# Side-chain replacements in a nanobody against a DUF6894 domain

The target was a DUF6894 domain-containing protein from Alphaproteobacteria.

Target sequence: MPRFFFNVHDGSEHPDAEGTELPDIAAARAYAVRYFGDLLRGDPCAFWNGEEWKMEVTDEAGLLLFSLHFHGVDSPALAPHGPTILI

Starting nanobody, numbered sequentially along the chain: QVQLVESGGGLVQVGGSLRLSCVVSGSVSDSSIMGWYRQAPGKRREMVADIISEDDIVYAGSVKGRFTISRDNAKKTSYLQMNNVKPEDTGVYYCRLNRLHHYWGQGTQVTVSS

This is the structural model for those sequences.
Amino acid sequence: MPRFFFNVHDGSEHPDAEGTELPDIAAARAYAVRYFGDLLRGDPCAFWNGEEWKMEVTDEAGLLLFSLHFHGVDSPALAPHGPTILI
Amino acid sequence: QVQLVESGGGLVQVGGSLRLSCVVSGSVSDSSIMGWYRQAPGKRREMVADIISEDDIVYAGSVKGRFTISRDNAKKTSYLQMNNVKPEDTGVYYCRLNRLHHYWGQGTQVTVSS
């Protein structure tokens, strides 16, 4: 069963040293979405500190298979008054 | 800190059944991916079952059809129902929680005797 490594970058590096065995790439994609969503739900205020959050998924050889990226973008409507802390 | 406590291990005869439990305590709540792993003597730790979502559960091929993983989010507990156990199922069974780090319990020994 292939092993996938879900490396997280949320302003800090969180390499996945152990990985997770999953049957195929489709399962790895589903795992990645659920895992990334879980992380975002757990710390919603930290997200808006301006860091791009990403998850880079590799195989056992370290080959990048796919990545997820998540960032917020303020509209110009917020710029003249500075950032509004919504959460 | 997050703690995982496995229970339910022990001696079981070939073809028998055993149910393992893993209780999560600490500040990490119901949001994390949980699974069960095992390690036999002289082998690396291998995946037994993972709950990715309510409808997306992964089993190792060697346990598919015999083992069932479930969880109770209200009790922060994961279960592994082991049916029709075989000698190759002998090992230390670990509960795992993956949230930026892999959190592991201390493990519970399962010994299958003939």

All structures and binding effects here were computed, and none has been tested experimentally.

## CDR3 and CDR2 positions

With R96→Y, predicted binding weakened relative to the starting design. The replacement exchanged a flexible, positive CDR3 side chain for a neutral aromatic one. Neither design could be placed reliably on the target, so contacts could not explain the loss. R96 stayed.

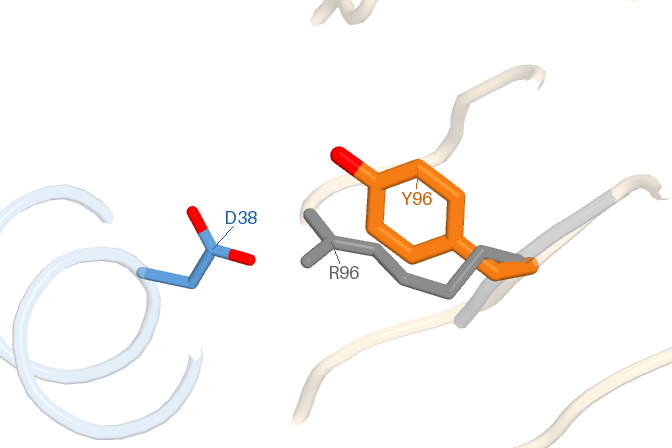
R96→Y near target D38, with the old binder laid onto the new pose, the old side chain gray, the new one orange and target residues blue. The close-ups each come from a single predicted structure, whose polar contacts are dashed; a bond that most other predictions lack is treated as absent in the text.

With Y59→F in place, predicted binding rose, and this variant became the running best. Removing the hydroxyl from this CDR2 residue gave a design that could be positioned with confidence. F59 itself made no consistent contact with the target, so any benefit was presumably indirect.

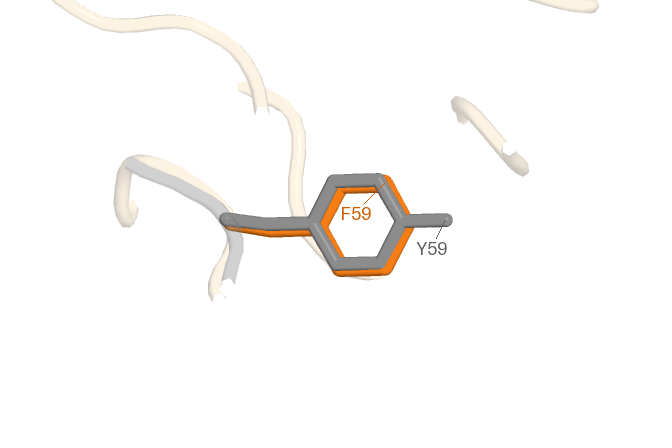
Y59→F, with no target residue close enough to be drawn.

Under H102→K, modelled affinity for the target went down. In CDR3, H102 had hydrogen-bonded to target D16 and E18 and rested against E18. Lysine would seem a natural partner for that acidic loop, yet the variant had no reliable placement. Matching charges was not enough in this background, and histidine stayed.

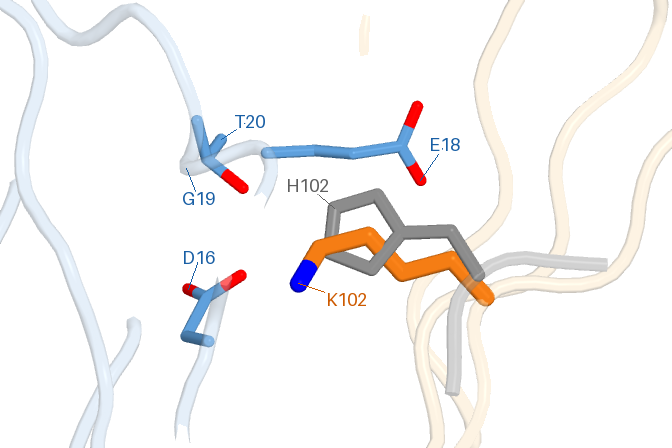
H102→K beside target D16, E18, G19 and T20, with the variant laid onto the earlier design's pose.

D50→M in the binder was expected to raise affinity, and it was carried forward. The CDR2 aspartate had only grazed target T20 and Y31, whereas methionine nestled against both and reached L22. A flexible, nonpolar chain probably suited this partly hydrophobic patch better than a carboxylate, which is costly to take out of water. Binder S32 also gained a hydrogen bond to target D38.

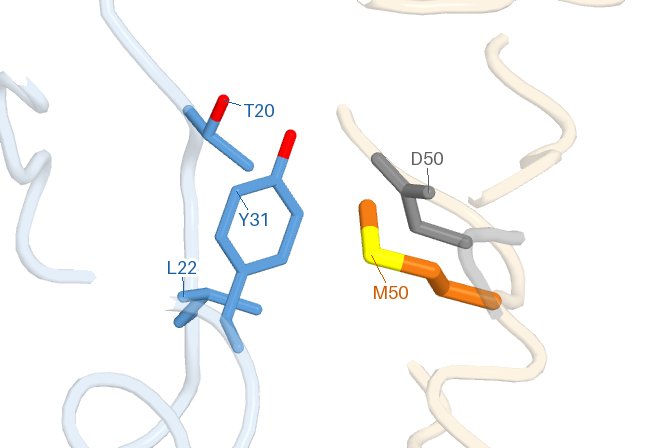
D50→M beside target T20, L22 and Y31.

Given S53→Y, the model expected greatly diminished binding. The small CDR2 serine had sat at the edge of target R34, and with tyrosine the complex could no longer be modelled confidently. Aromatic rings can stack with arginine, but there may have been no room for one here. Serine was retained.

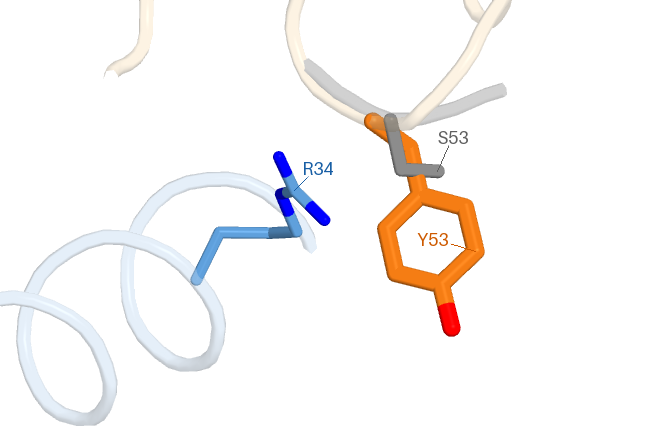
S53→Y beside target R34.

When introduced into this binder, R96→N severely impaired predicted binding. By now, CDR3's R96 lay against target T20 and hydrogen-bonded to both T20 and Y31. Asparagine left the binding geometry uncertain. Since tyrosine had also fared poorly, the position seemed to need arginine's particular combination of reach, charge and hydrogen-bond donors.

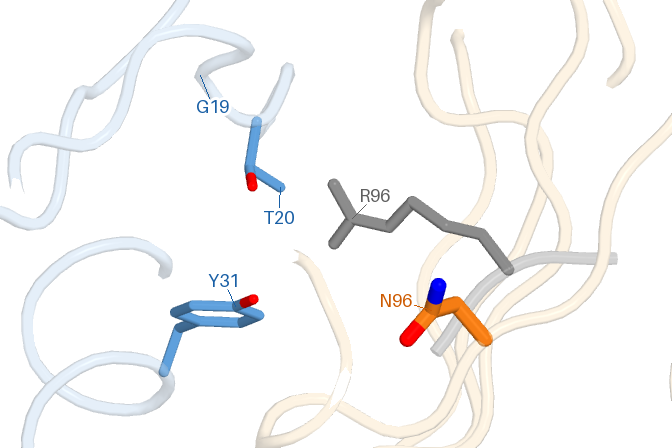
R96→N beside target G19, T20 and Y31.

## CDR1 and the target helix

With S32→V, predicted binding improved, giving a new running best. This CDR1 position traded its hydrogen bond to target D38 for a glancing contact, while binder D30 gained a salt bridge to target R41. The branched valine may have settled the loop in a more useful shape. That particular hydrogen bond appeared dispensable.

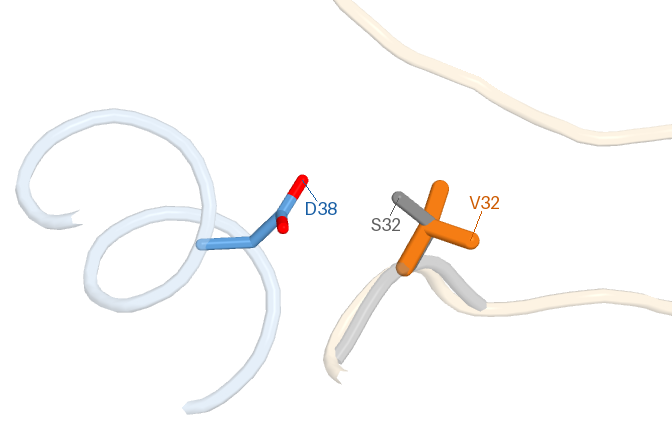
S32→V beside target D38.

With S31→T + H102→K in place, predicted binding fell sharply. In CDR1, T31 kept serine's hydrogen bond to target D38 and added a backbone bond to R34. In CDR3, K102 replaced histidine's hydrogen bond to target D16 with a salt bridge.

Those contacts looked reasonable, but the rest of CDR3 rearranged. Binder R96 lost its hydrogen bond to target Y31, and binder N98 and L100 lost theirs to target Y35. New contacts from binder N98, R99 and W104 apparently did not compensate, and the pair was dropped.

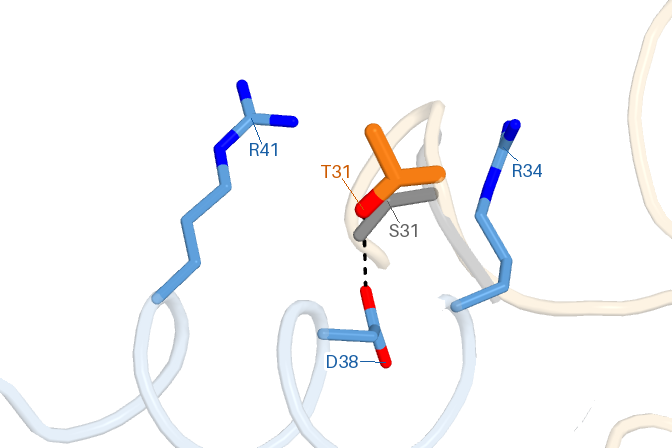
S31→T beside target R34, D38 and R41.

Under S31→T alone, modelled affinity held about steady, and the running best was unchanged. Threonine preserved the hydrogen bond to target D38, added one to R41 and lay against R34, D38 and R41. Its extra contacts brought no clear gain, but its tolerance suggested that the preceding loss came from K102 or from the combination.

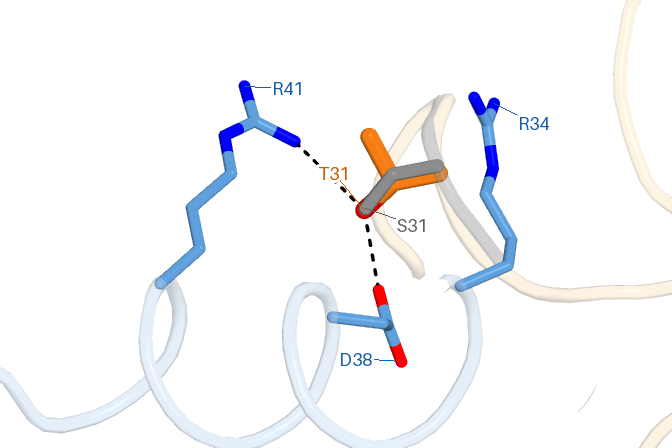
S31→T on its own beside target R34, D38 and R41.

S31→A + V32→Y + H102→Q in the binder was expected to lower affinity substantially. Without a hydroxyl, A31 touched target D38 but lost the hydrogen bond, while neighbouring Y32 made a backbone bond to D38. Q102 retained histidine's contacts with target D16 and E18 and bonded to the G19 backbone.

Elsewhere, binder I52 gained contacts with target R34, but binder S29 and R99 lost their polar links to D38, and binder R96 lost its bond to target Y31. The weakened network around D38 was a plausible cause, though no single replacement could be blamed. None was kept.

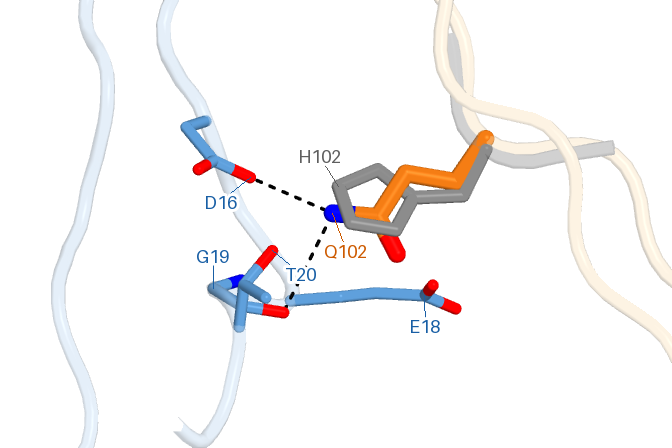
H102→Q beside target D16, E18, G19 and T20.

## CDR3 around target Y31 and Y35

Given D56→L + N98→Q, the model expected improved binding, and both entered the running best. In CDR2, L56 only brushed target A27 and A30, much as aspartate had brushed A30. In CDR3, asparagine had hydrogen-bonded to target Y31 and Y35. The longer glutamine bonded to D16, T20 and Y31 while still leaning on Y35, although binder I33 lost contact with that ring.

Glutamine's reach between the target's loop and helix may have helped, as may removing a charge near two alanines. The two effects were not separated.

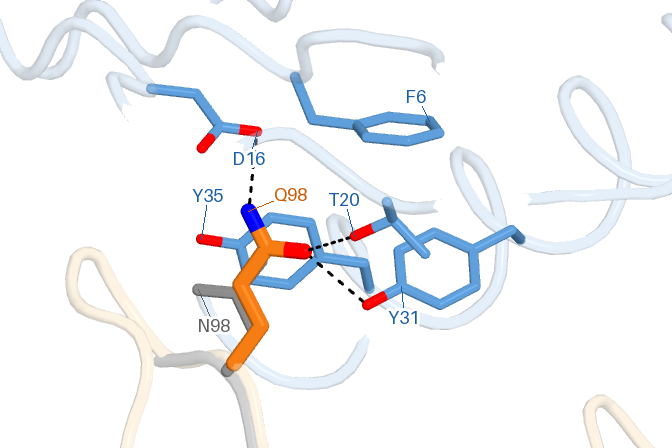
N98→Q among target F6, D16, T20, Y31 and Y35.

When introduced together, V32→S + M50→D + R99→L badly impaired predicted binding and left no dependable model of the complex. The set reversed two earlier gains, giving up CDR1's valine and the methionine against target Y31. It also removed the charge behind CDR3's salt bridge from R99 to target D38. Leucine's own effect could not be judged, and all three were discarded.

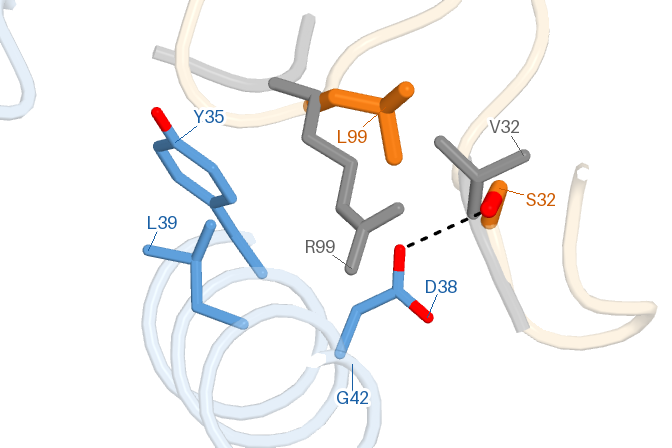
R99→L and V32→S near target Y35, D38, L39 and G42.

With R99→K, predicted binding weakened, so arginine stayed. Lysine kept the positive charge but made a backbone hydrogen bond to target Y35 instead of the salt bridge to D38. Binder S29 also lost its bond to D38, and binder Q98 shifted from target D16 and T20 toward Y31 and Y35. Arginine's longer, branched end may have organized this region in a way that charge alone could not.

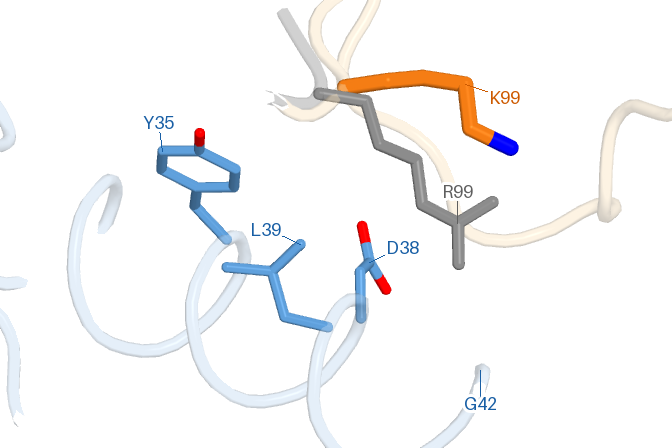
R99→K near target Y35, D38, L39 and G42.

With Q98→V + R99→Y + L100→S in place, predicted binding fell steeply. V98 still met target Y31 and Y35 but could not form glutamine's side-chain hydrogen bonds. Y99 gave up the D38 salt bridge and merely skimmed Y35. L100 had fitted against target V8, H14 and L39, whereas serine made only faint contact with Y35 and L39. Binder D30 also lost its salt bridge to target R41.

Removing polar and hydrophobic anchors together probably explained the size of the loss. The running best kept its CDR3.

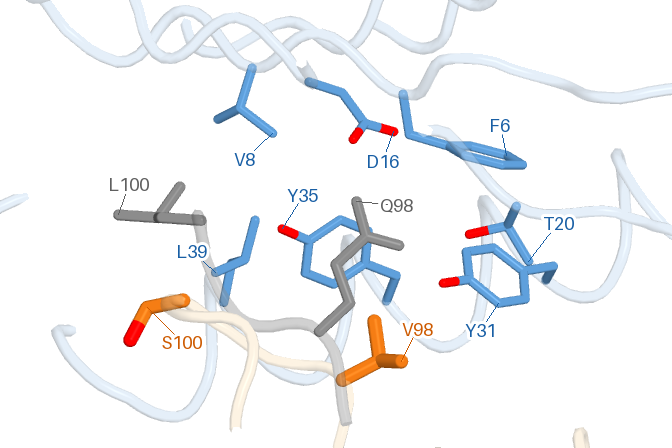
Q98→V and L100→S among target V8, D16, T20, Y31, Y35 and L39.

## The acidic loop and the helix-facing positions

Under S31→T + H102→K, now in the background containing L56 and Q98, modelled affinity held roughly steady. T31 preserved serine's bonds to target R34 and D38, and K102 formed a salt bridge to target D16. Binder Q98 exchanged its D16 bond for one to Y35, and binder D30 lost its link to target R41.

The pair was not adopted, but its earlier large penalty had vanished. This time no loss appeared at binder R96, which may have mattered.

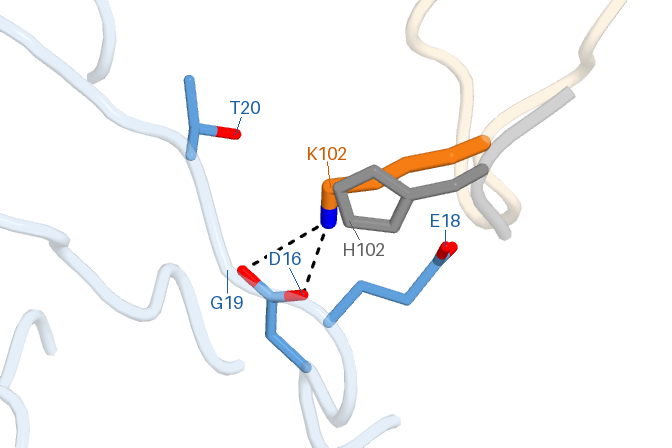
H102→K beside target D16, E18, G19 and T20.

S31→T alone in the binder was again expected to leave affinity essentially intact. Both side chains hydrogen-bonded to target D38, and the backbone bond to R34 persisted. The shared hydroxyl seemed to be the useful feature, so the extra methyl offered little and serine remained.

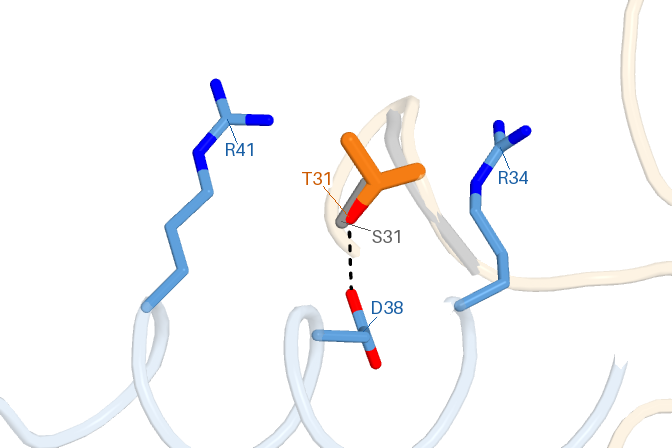
S31→T beside target R34, D38 and R41.

Given I52→V, the model expected largely unaltered binding. The smaller CDR2 residue still sat against target A30 and Y31. It gained a backbone hydrogen bond to target R34 as binder S31 lost one, amid other small shifts. Either branched hydrophobic residue appeared adequate, and isoleucine stayed.

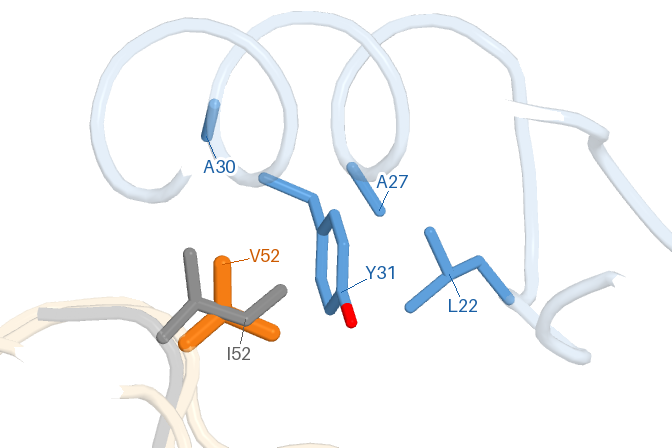
I52→V beside target L22, A27, A30 and Y31.

When introduced into this binder, E54→P + I57→K + H102→K improved predicted binding and produced a new running best. Neither original CDR2 residue had made a lasting target contact. P54 now grazed target R34, while K57 remained out of contact. K102 formed its salt bridge to target D16 and lay against E18.

Binder I33, S53 and Q98 gained close contacts with target Y35, R34 and Y31, respectively, and binder R71 no longer sat near the like-charged target R34. The binder's D30 salt bridge and Q98's bond to target D16 were lost. Proline may have stiffened CDR2 favorably, but no replacement could be credited alone, especially given K102's mixed history.

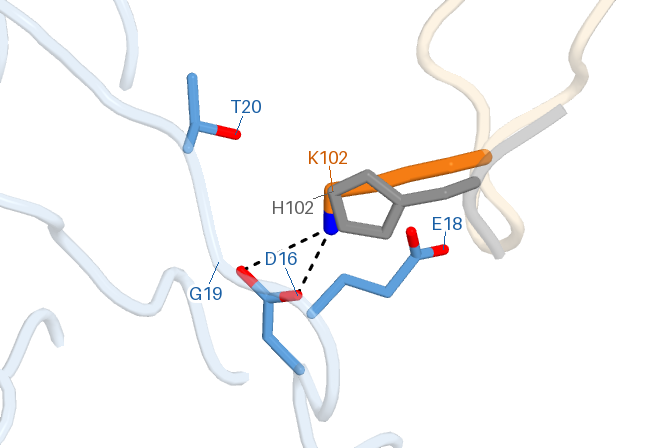
H102→K beside target D16, E18, G19 and T20.

With L100→V, predicted binding weakened, and leucine was retained. The shorter CDR3 side chain lost contact with target V8, H14 and L39, leaving a backbone hydrogen bond to Y35. Binder R99 regained its salt bridge to target D38 and binder W104 met target E18, yet these apparently did not offset the loss. Leucine's reach into this largely nonpolar patch seemed to matter.

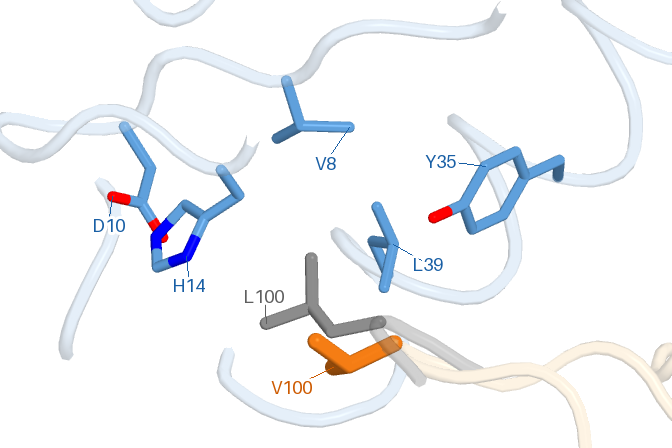
L100→V near target V8, D10, H14, Y35 and L39.

## What the target favors

The best design overall carried S32→V + D50→M + E54→P + D56→L + I57→K + Y59→F + N98→Q + H102→K. It had a confidently modelled interface and was predicted to bind far better than the starting nanobody.

Final sequence: QVQLVESGGGLVQVGGSLRLSCVVSGSVSDSVIMGWYRQAPGKRREMVAMIISPDLKVFAGSVKGRFTISRDNAKKTSYLQMNNVKPEDTGVYYCRLQRLHKYWGQGTQVTVSS

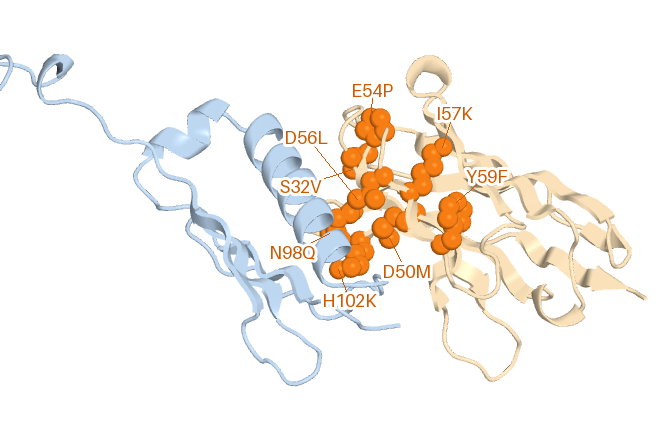
The final complex, with the target pale blue, the binder pale orange and side chains that differ from the start shown as orange spheres.

The predictions favored nonpolar coverage of the target's helix and its neighbours. That meant methionine at binder position 50 against target L22 and Y31, isoleucine or valine at 52 against target A30 and Y31, and leucine at 100 reaching target V8, H14 and L39.

Polar anchors surrounded those contacts. Binder R96 bonded to target T20 and Y31, binder Q98 engaged target Y31 and Y35, and serine or threonine at binder position 31 supplied a hydroxyl to target D38. Arginine was preferred over lysine at 99, although its salt bridge was absent from the best design. Lysine at 102 could pair with target D16, but was tolerated only in some backgrounds. Binder V32 and F59 helped despite little or no direct contact.

The models argued against a carboxylate at binder position 50, a bulky ring at 53, a shorter side chain at 100, and replacing R96 or R99. They also gave little reason to pursue an extra hydrogen bond or salt bridge at the expense of the existing CDR3 contacts.